Scientist: The target is an ankyrin repeat protein from Promicromonospora: MEPLHWHASMDRDAYAEPFLARIDAIADAARTGQWRDVIATLDSEPSDGTMFHPNVWRIGGDSGFTSLHQAAWHGASPEVVRELVRRGAWRTLRAADGRDAATIARERGHEELVSELQSPGPARDLQFSVLDGHLMGLIEARVRPALAIKLRYPQAAVVHEAGTIWYPVPGMYGGFLLKAIPEGVKAESWIRVVGGSGQRHVISRNGCQLVEEGFV

The starting design is a 94-residue minibinder: GLRLEAIRAYRNRSLLNYKLDTDEDIIKLLNALEKEIETYKKVKDKLTEEEKKVFLESMKSFGENILKVMERDKKDKFIDRWKKLYAEVIELMQ

Where do they meet?

Colleague: The binder's first helix lies across target strands bearing Trp166, Glu188 and Trp190. The following loop sits by target Tyr15, and the second helix by target Tyr173. All structures and binding effects here are model predictions, so experiments could show something different.

Scientist: With that design as the parent, what does Ser14→Gly do in the binder's first helix?

Colleague: It is predicted to be damaging. Serine hydrogen-bonds to target Trp166 and rests against Pro168, while glycine only grazes target His5. Losing those contacts may be the cost, along with glycine's tendency to loosen helices.

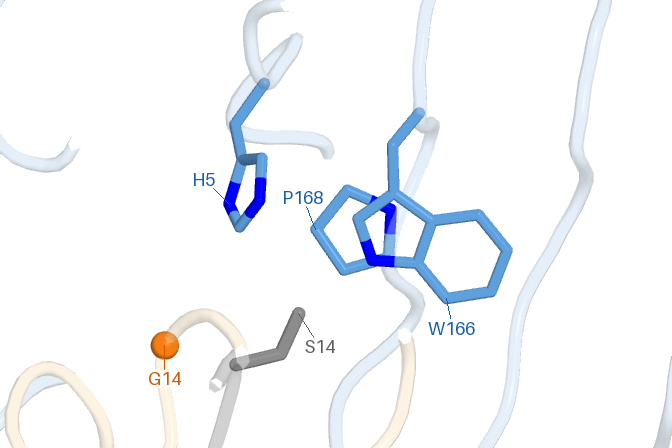
Ser14→Gly, with the old side chain in gray, the new residue in orange, and target His5, Trp166 and Pro168 in blue. The close-ups each come from a single predicted structure, whose polar contacts are dashed; the text follows the consensus of the predictions, so the two can differ.

Scientist: And Leu29→Lys, in the second helix?

Colleague: This mutation is predicted to be severely damaging. Leucine lies against target Tyr173, and a charged side chain probably suits that ring poorly. The mutant cannot be placed reliably on the target, so its contacts are unknown.

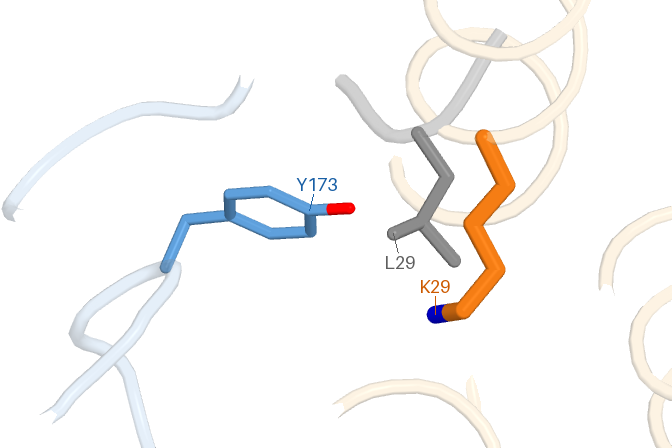
Leu29→Lys beside target Tyr173.

Scientist: What about Leu16→Thr, late in the first helix?

Colleague: It is predicted to be tolerated, with little change. Both residues only skim the target near Ala16 and Asp48, so there seems little to lose. A merely tolerated mutation is not carried forward.

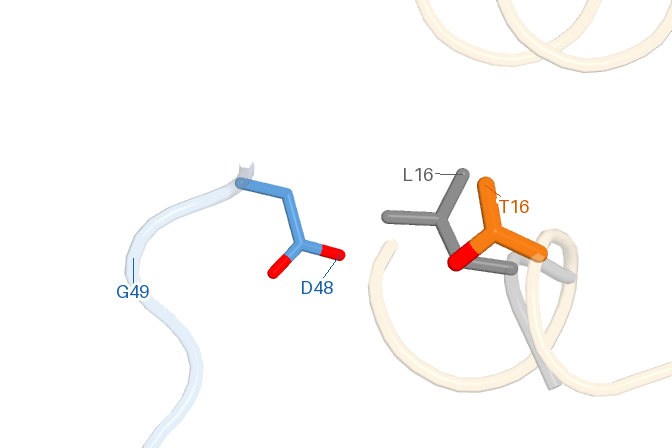
Leu16→Thr near target Asp48 and Gly49.

Scientist: And next door, Asn17→Gln?

Colleague: That too is predicted to be tolerated. Both residues touch target Phe19 and form a backbone-to-backbone hydrogen bond with target Ala16. The longer glutamine adds a hydrogen bond to target His5, without evident benefit.

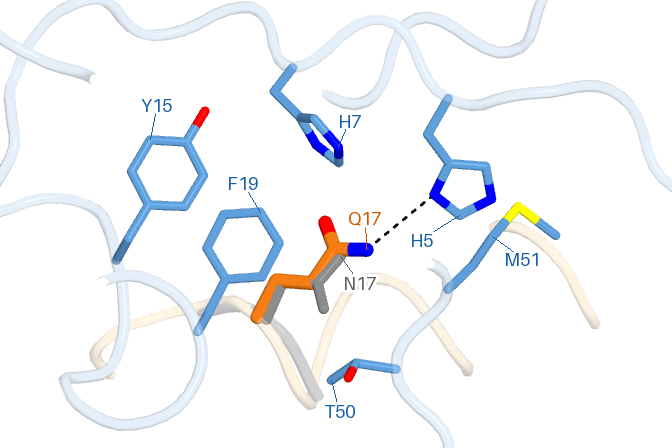
Asn17→Gln among target His5, His7, Tyr15 and Phe19.

Scientist: How does Asp25→Met fare in the second helix?

Colleague: The prediction is that it is tolerated. Aspartate has no stable contact with the target, and methionine just brushes target Tyr173, suggesting a peripheral position.

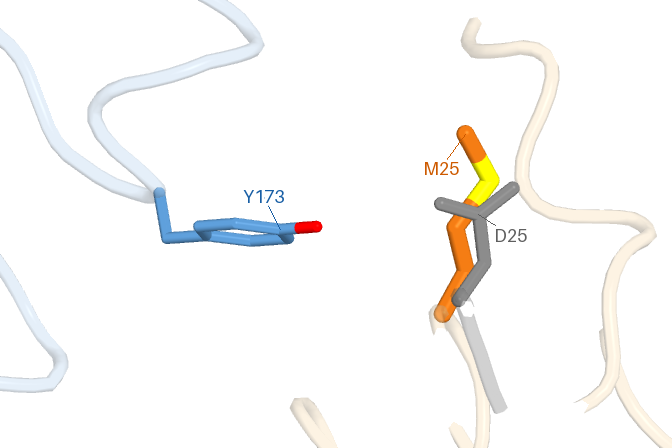
Asp25→Met near target Tyr173.

Scientist: Back in the first helix, what about Arg13→Lys?

Colleague: Lysine is predicted to be tolerated. Arginine lies against target Glu2 and Met51, forming a salt bridge with the former. Lysine keeps the positive charge and bridges to both Glu2 and Asp48 of the target, perhaps offsetting the lost packing.

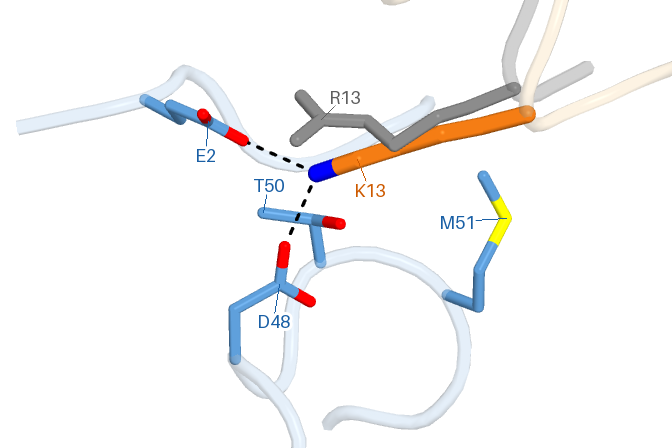
Arg13→Lys with target Glu2, Asp48 and Met51.

Scientist: And Arg3→Lys, at the start of that helix?

Colleague: Again it is predicted to be tolerated. Lysine loses arginine's contact with target Phe215 but has the same mixed surroundings: a salt bridge to target Glu188 and a nearby positive charge on target Arg200.

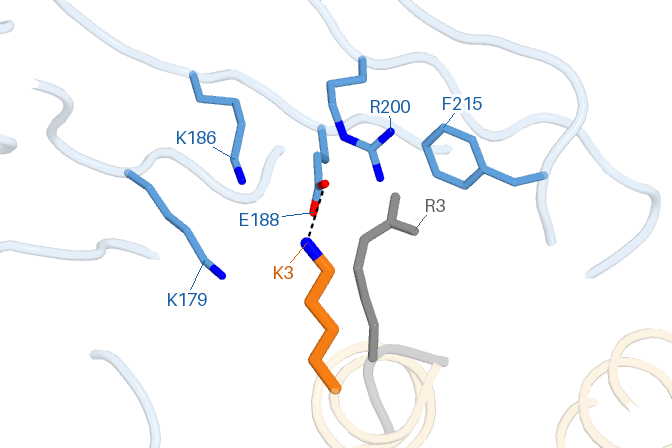
Arg3→Lys with target Glu188, Arg200 and Phe215.

Scientist: What does Tyr18→Trp do in the binder's loop?

Colleague: The larger ring is predicted to be tolerated. It keeps tyrosine's contacts with target Tyr15 and Pro170 and extends to Pro168, Val169 and Tyr173. Touching more of the target brings no clear gain here.

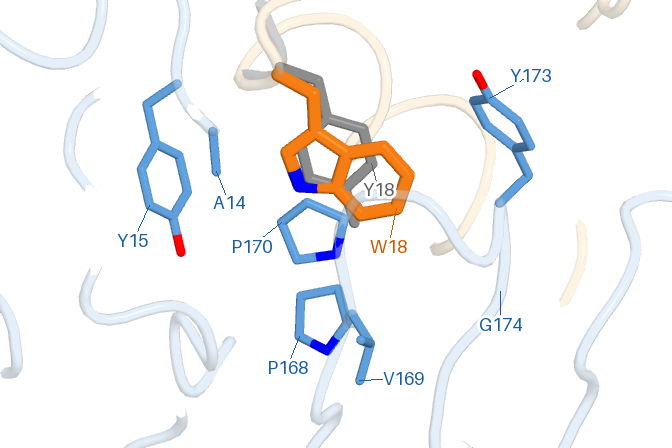
Tyr18→Trp among target Tyr15, Pro168, Val169, Pro170 and Tyr173.

Scientist: What about Arg13→Glu, in the first helix?

Colleague: This is predicted to be advantageous, and the mutant becomes the parent. Glutamate gives up target Glu2 and Met51 and only grazes Trp166 and Gly174. The binder shifts: its Ala9 meets target Trp166, its Tyr10 meets target Arg192, and its Asn12 hydrogen-bonds to target Glu2, though its Ser14 loses the bond to Trp166. The benefit probably comes from this repositioning, since glutamate itself touches so little.

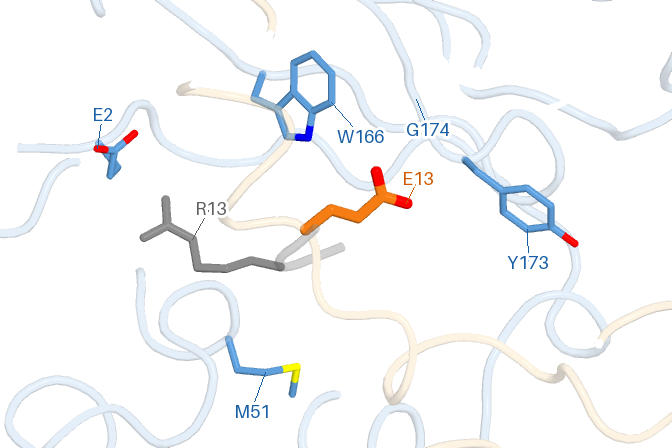
Arg13→Glu with target Glu2, Met51, Trp166 and Gly174.

Scientist: On that parent, how does Arg3→Ser fare?

Colleague: Serine is predicted to be advantageous, so it joins Glu13 in the parent. Arginine here only rests on target Phe215, whereas serine hydrogen-bonds to target Glu188 through both side chain and backbone. Binder Gly1 gains bonds to target Arg200 and Glu212, and binder Leu2 reaches target Trp190. A small polar residue may let the helix tip settle closer.

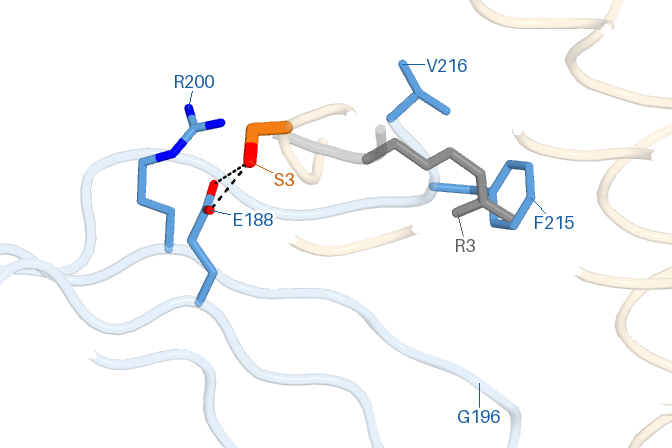
Arg3→Ser with target Glu188, Arg200 and Phe215.

Scientist: And Lys35→Leu, in the second helix?

Colleague: It is predicted to be tolerated. Either side chain sits against target Gly195, so that contact apparently needs no charge.

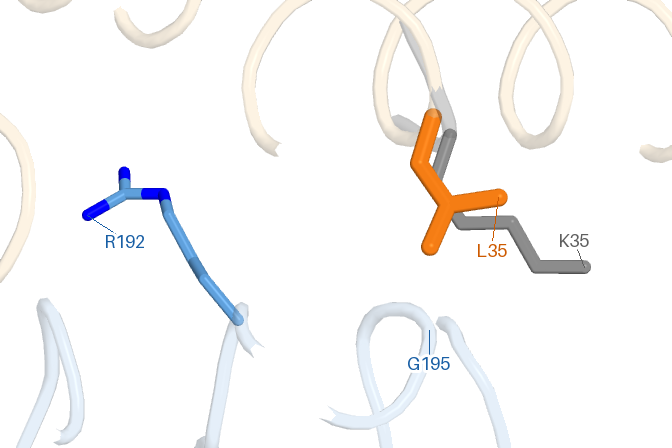
Lys35→Leu near target Arg192 and Gly195.

Scientist: What happens with Lys19→Tyr in the loop?

Colleague: That mutation is predicted to be damaging. The backbone hydrogen bond to target Ala14 survives, and the ring adds packing against target Tyr15. Elsewhere binder Leu16 gains target Asp48, while binder Leu47 loses target Val216. These contacts do not readily explain the decline.

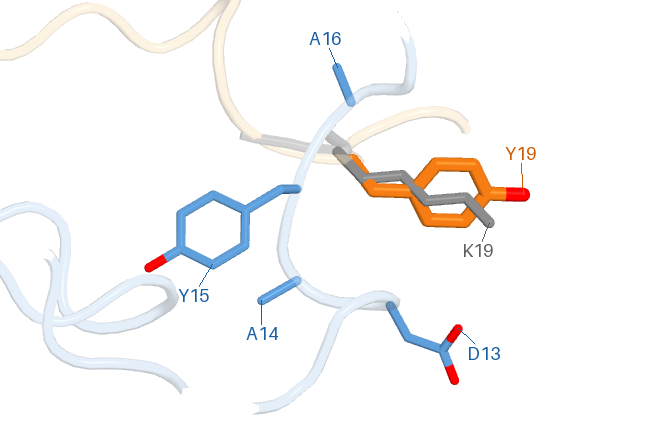
Lys19→Tyr beside target Asp13, Ala14 and Tyr15.

Scientist: And Tyr10→Phe, midway along the first helix?

Colleague: Removing the hydroxyl is predicted to be tolerated. Hydrogen bonds to the backbone of target Gly175 and Trp190 disappear, but the ring still lies against Trp166 and Trp190, and the residue's backbone bonds to target Arg192. The ring seems more important than its hydroxyl.

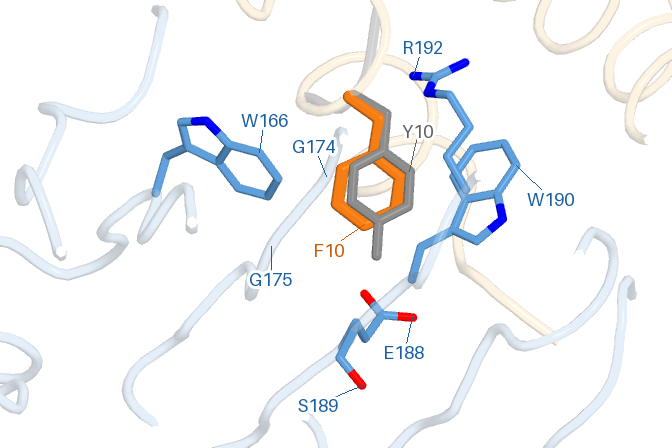
Tyr10→Phe among target Trp166, Gly175, Trp190 and Arg192.

Scientist: In the third helix, what about Ser58→Met?

Colleague: Methionine is predicted to be tolerated. It reaches target Trp190, where serine only brushes target Arg192. Meanwhile binder Tyr10 loses target Gly174 and binder Leu20 loses target Tyr173, which may cancel any gain.

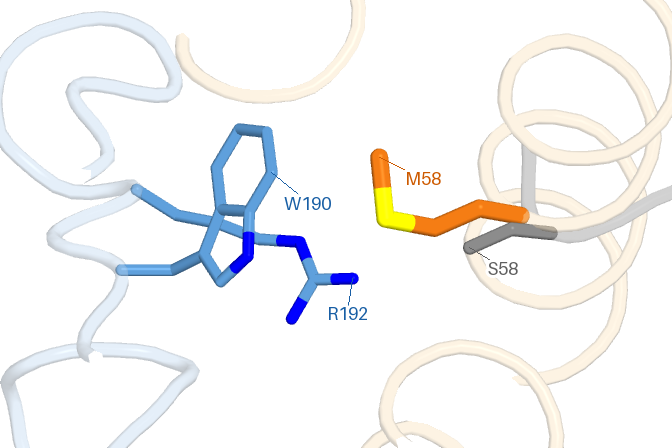
Ser58→Met near target Trp190 and Arg192.

Scientist: How about Arg11→Ala, in the first helix?

Colleague: It is predicted to be advantageous and is carried into the parent. Arginine has no stable target partner at this stage, while alanine fits against target Trp190. The binder shifts, bringing its Ile7 onto target Trp166, Leu177 and Glu188, although its first three residues lose some contacts. Removing a bulky side chain plausibly lets the helix sit better on this largely hydrophobic surface.

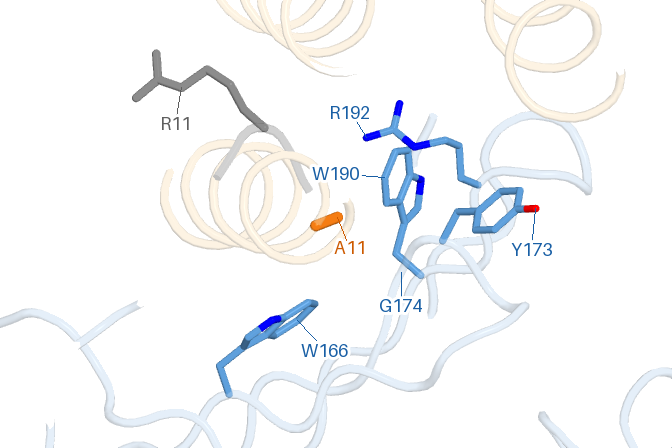
Arg11→Ala, with the old binder laid onto the new pose, near target Trp166, Trp190 and Arg192.

Scientist: What does Tyr18→Val do in the loop?

Colleague: Valine is predicted to be strongly damaging. Tyrosine spans target Tyr15 and Pro170, but valine keeps only Pro170. Binder Ile7 also loses target Glu188, and binder Arg8 loses target Trp190 and Val216. Since tryptophan is tolerated in an earlier parent, this position appears to need a large ring.

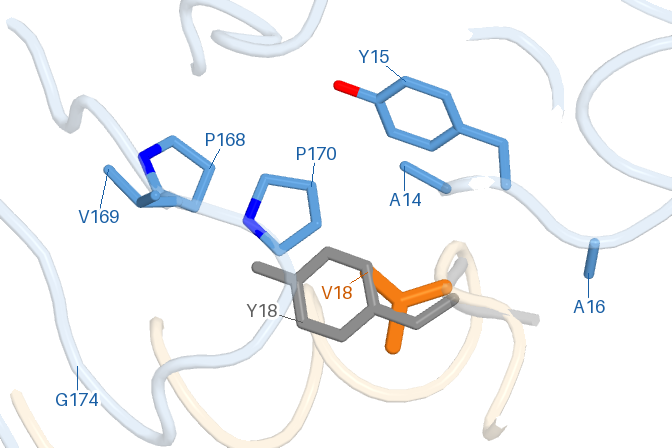
Tyr18→Val with target Tyr15 and Pro170.

Scientist: And its neighbour, Lys19→Ser?

Colleague: This one is predicted to be severely damaging. In this parent, lysine lies along target Asp13 and Tyr15, and serine retains only the backbone bond to Ala14. The binder moves, and its Ile7 loses target Trp166, Leu177 and Glu188, despite new contacts from its Glu5 and Ala6. With tyrosine also unfavorable, lysine's flexible length or its charge near the target aspartate may matter.

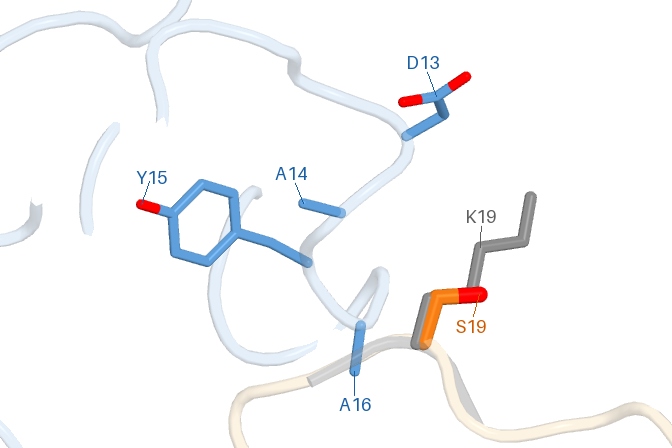
Lys19→Ser beside target Asp13, Ala14 and Tyr15.

Scientist: What about Ser3→His, at the tip of the first helix?

Colleague: Histidine is predicted to be tolerated, so serine stays. The hydrogen bond to target Glu188 gives way to a hydrogen bond and packing with target Arg200, apparently an even trade.

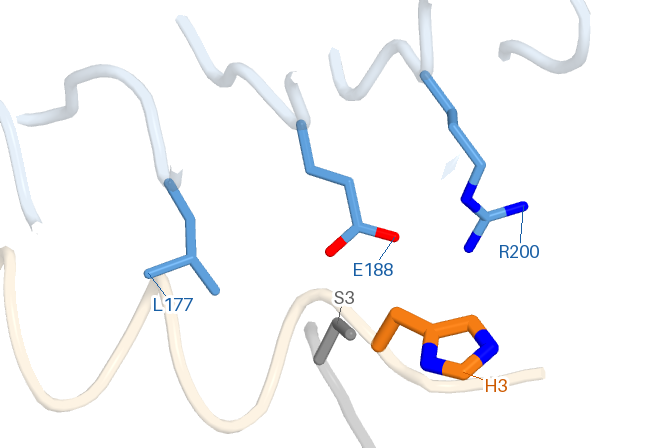
Ser3→His with target Leu177, Glu188 and Arg200.

Scientist: Which design comes out best overall?

Colleague: The one combining Arg13→Glu, Arg3→Ser and Arg11→Ala. It is predicted to be far better than the start, with a confidently modelled interface. Its sequence is: GLSLEAIRAYANESLLNYKLDTDEDIIKLLNALEKEIETYKKVKDKLTEEEKKVFLESMKSFGENILKVMERDKKDKFIDRWKKLYAEVIELMQ

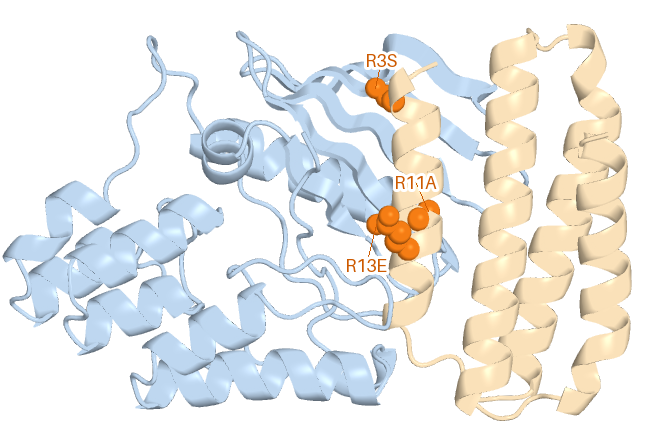
The final complex, with the target pale blue, the binder pale orange and the side chains that differ from the start as orange spheres.

Scientist: So what does this target want from a binder?

Colleague: The predictions favor a helix that lays hydrophobic side chains across target Trp166, Leu177 and Trp190. The binder supplies Ile7, an aromatic ring at position 10 and a small alanine at 11. Along that helix, they favor serine at 14, which hydrogen-bonds to target Trp166, and a compact hydrogen-bonding residue such as serine or histidine at 3. At 13 they prefer glutamate to a positive charge, probably through its effect on the pose.

Beyond that helix, they favor a large aromatic at binder position 18 against target Tyr15 and Pro170, lysine at 19 beside target Asp13, and leucine at 29 on target Tyr173. They argue against glycine at 14, valine at 18, serine or tyrosine at 19, lysine at 29, and arginine at 3, 11 or 13. Extra contacts alone earn little in these predictions, so a mutation is best judged by how the whole binder sits afterward.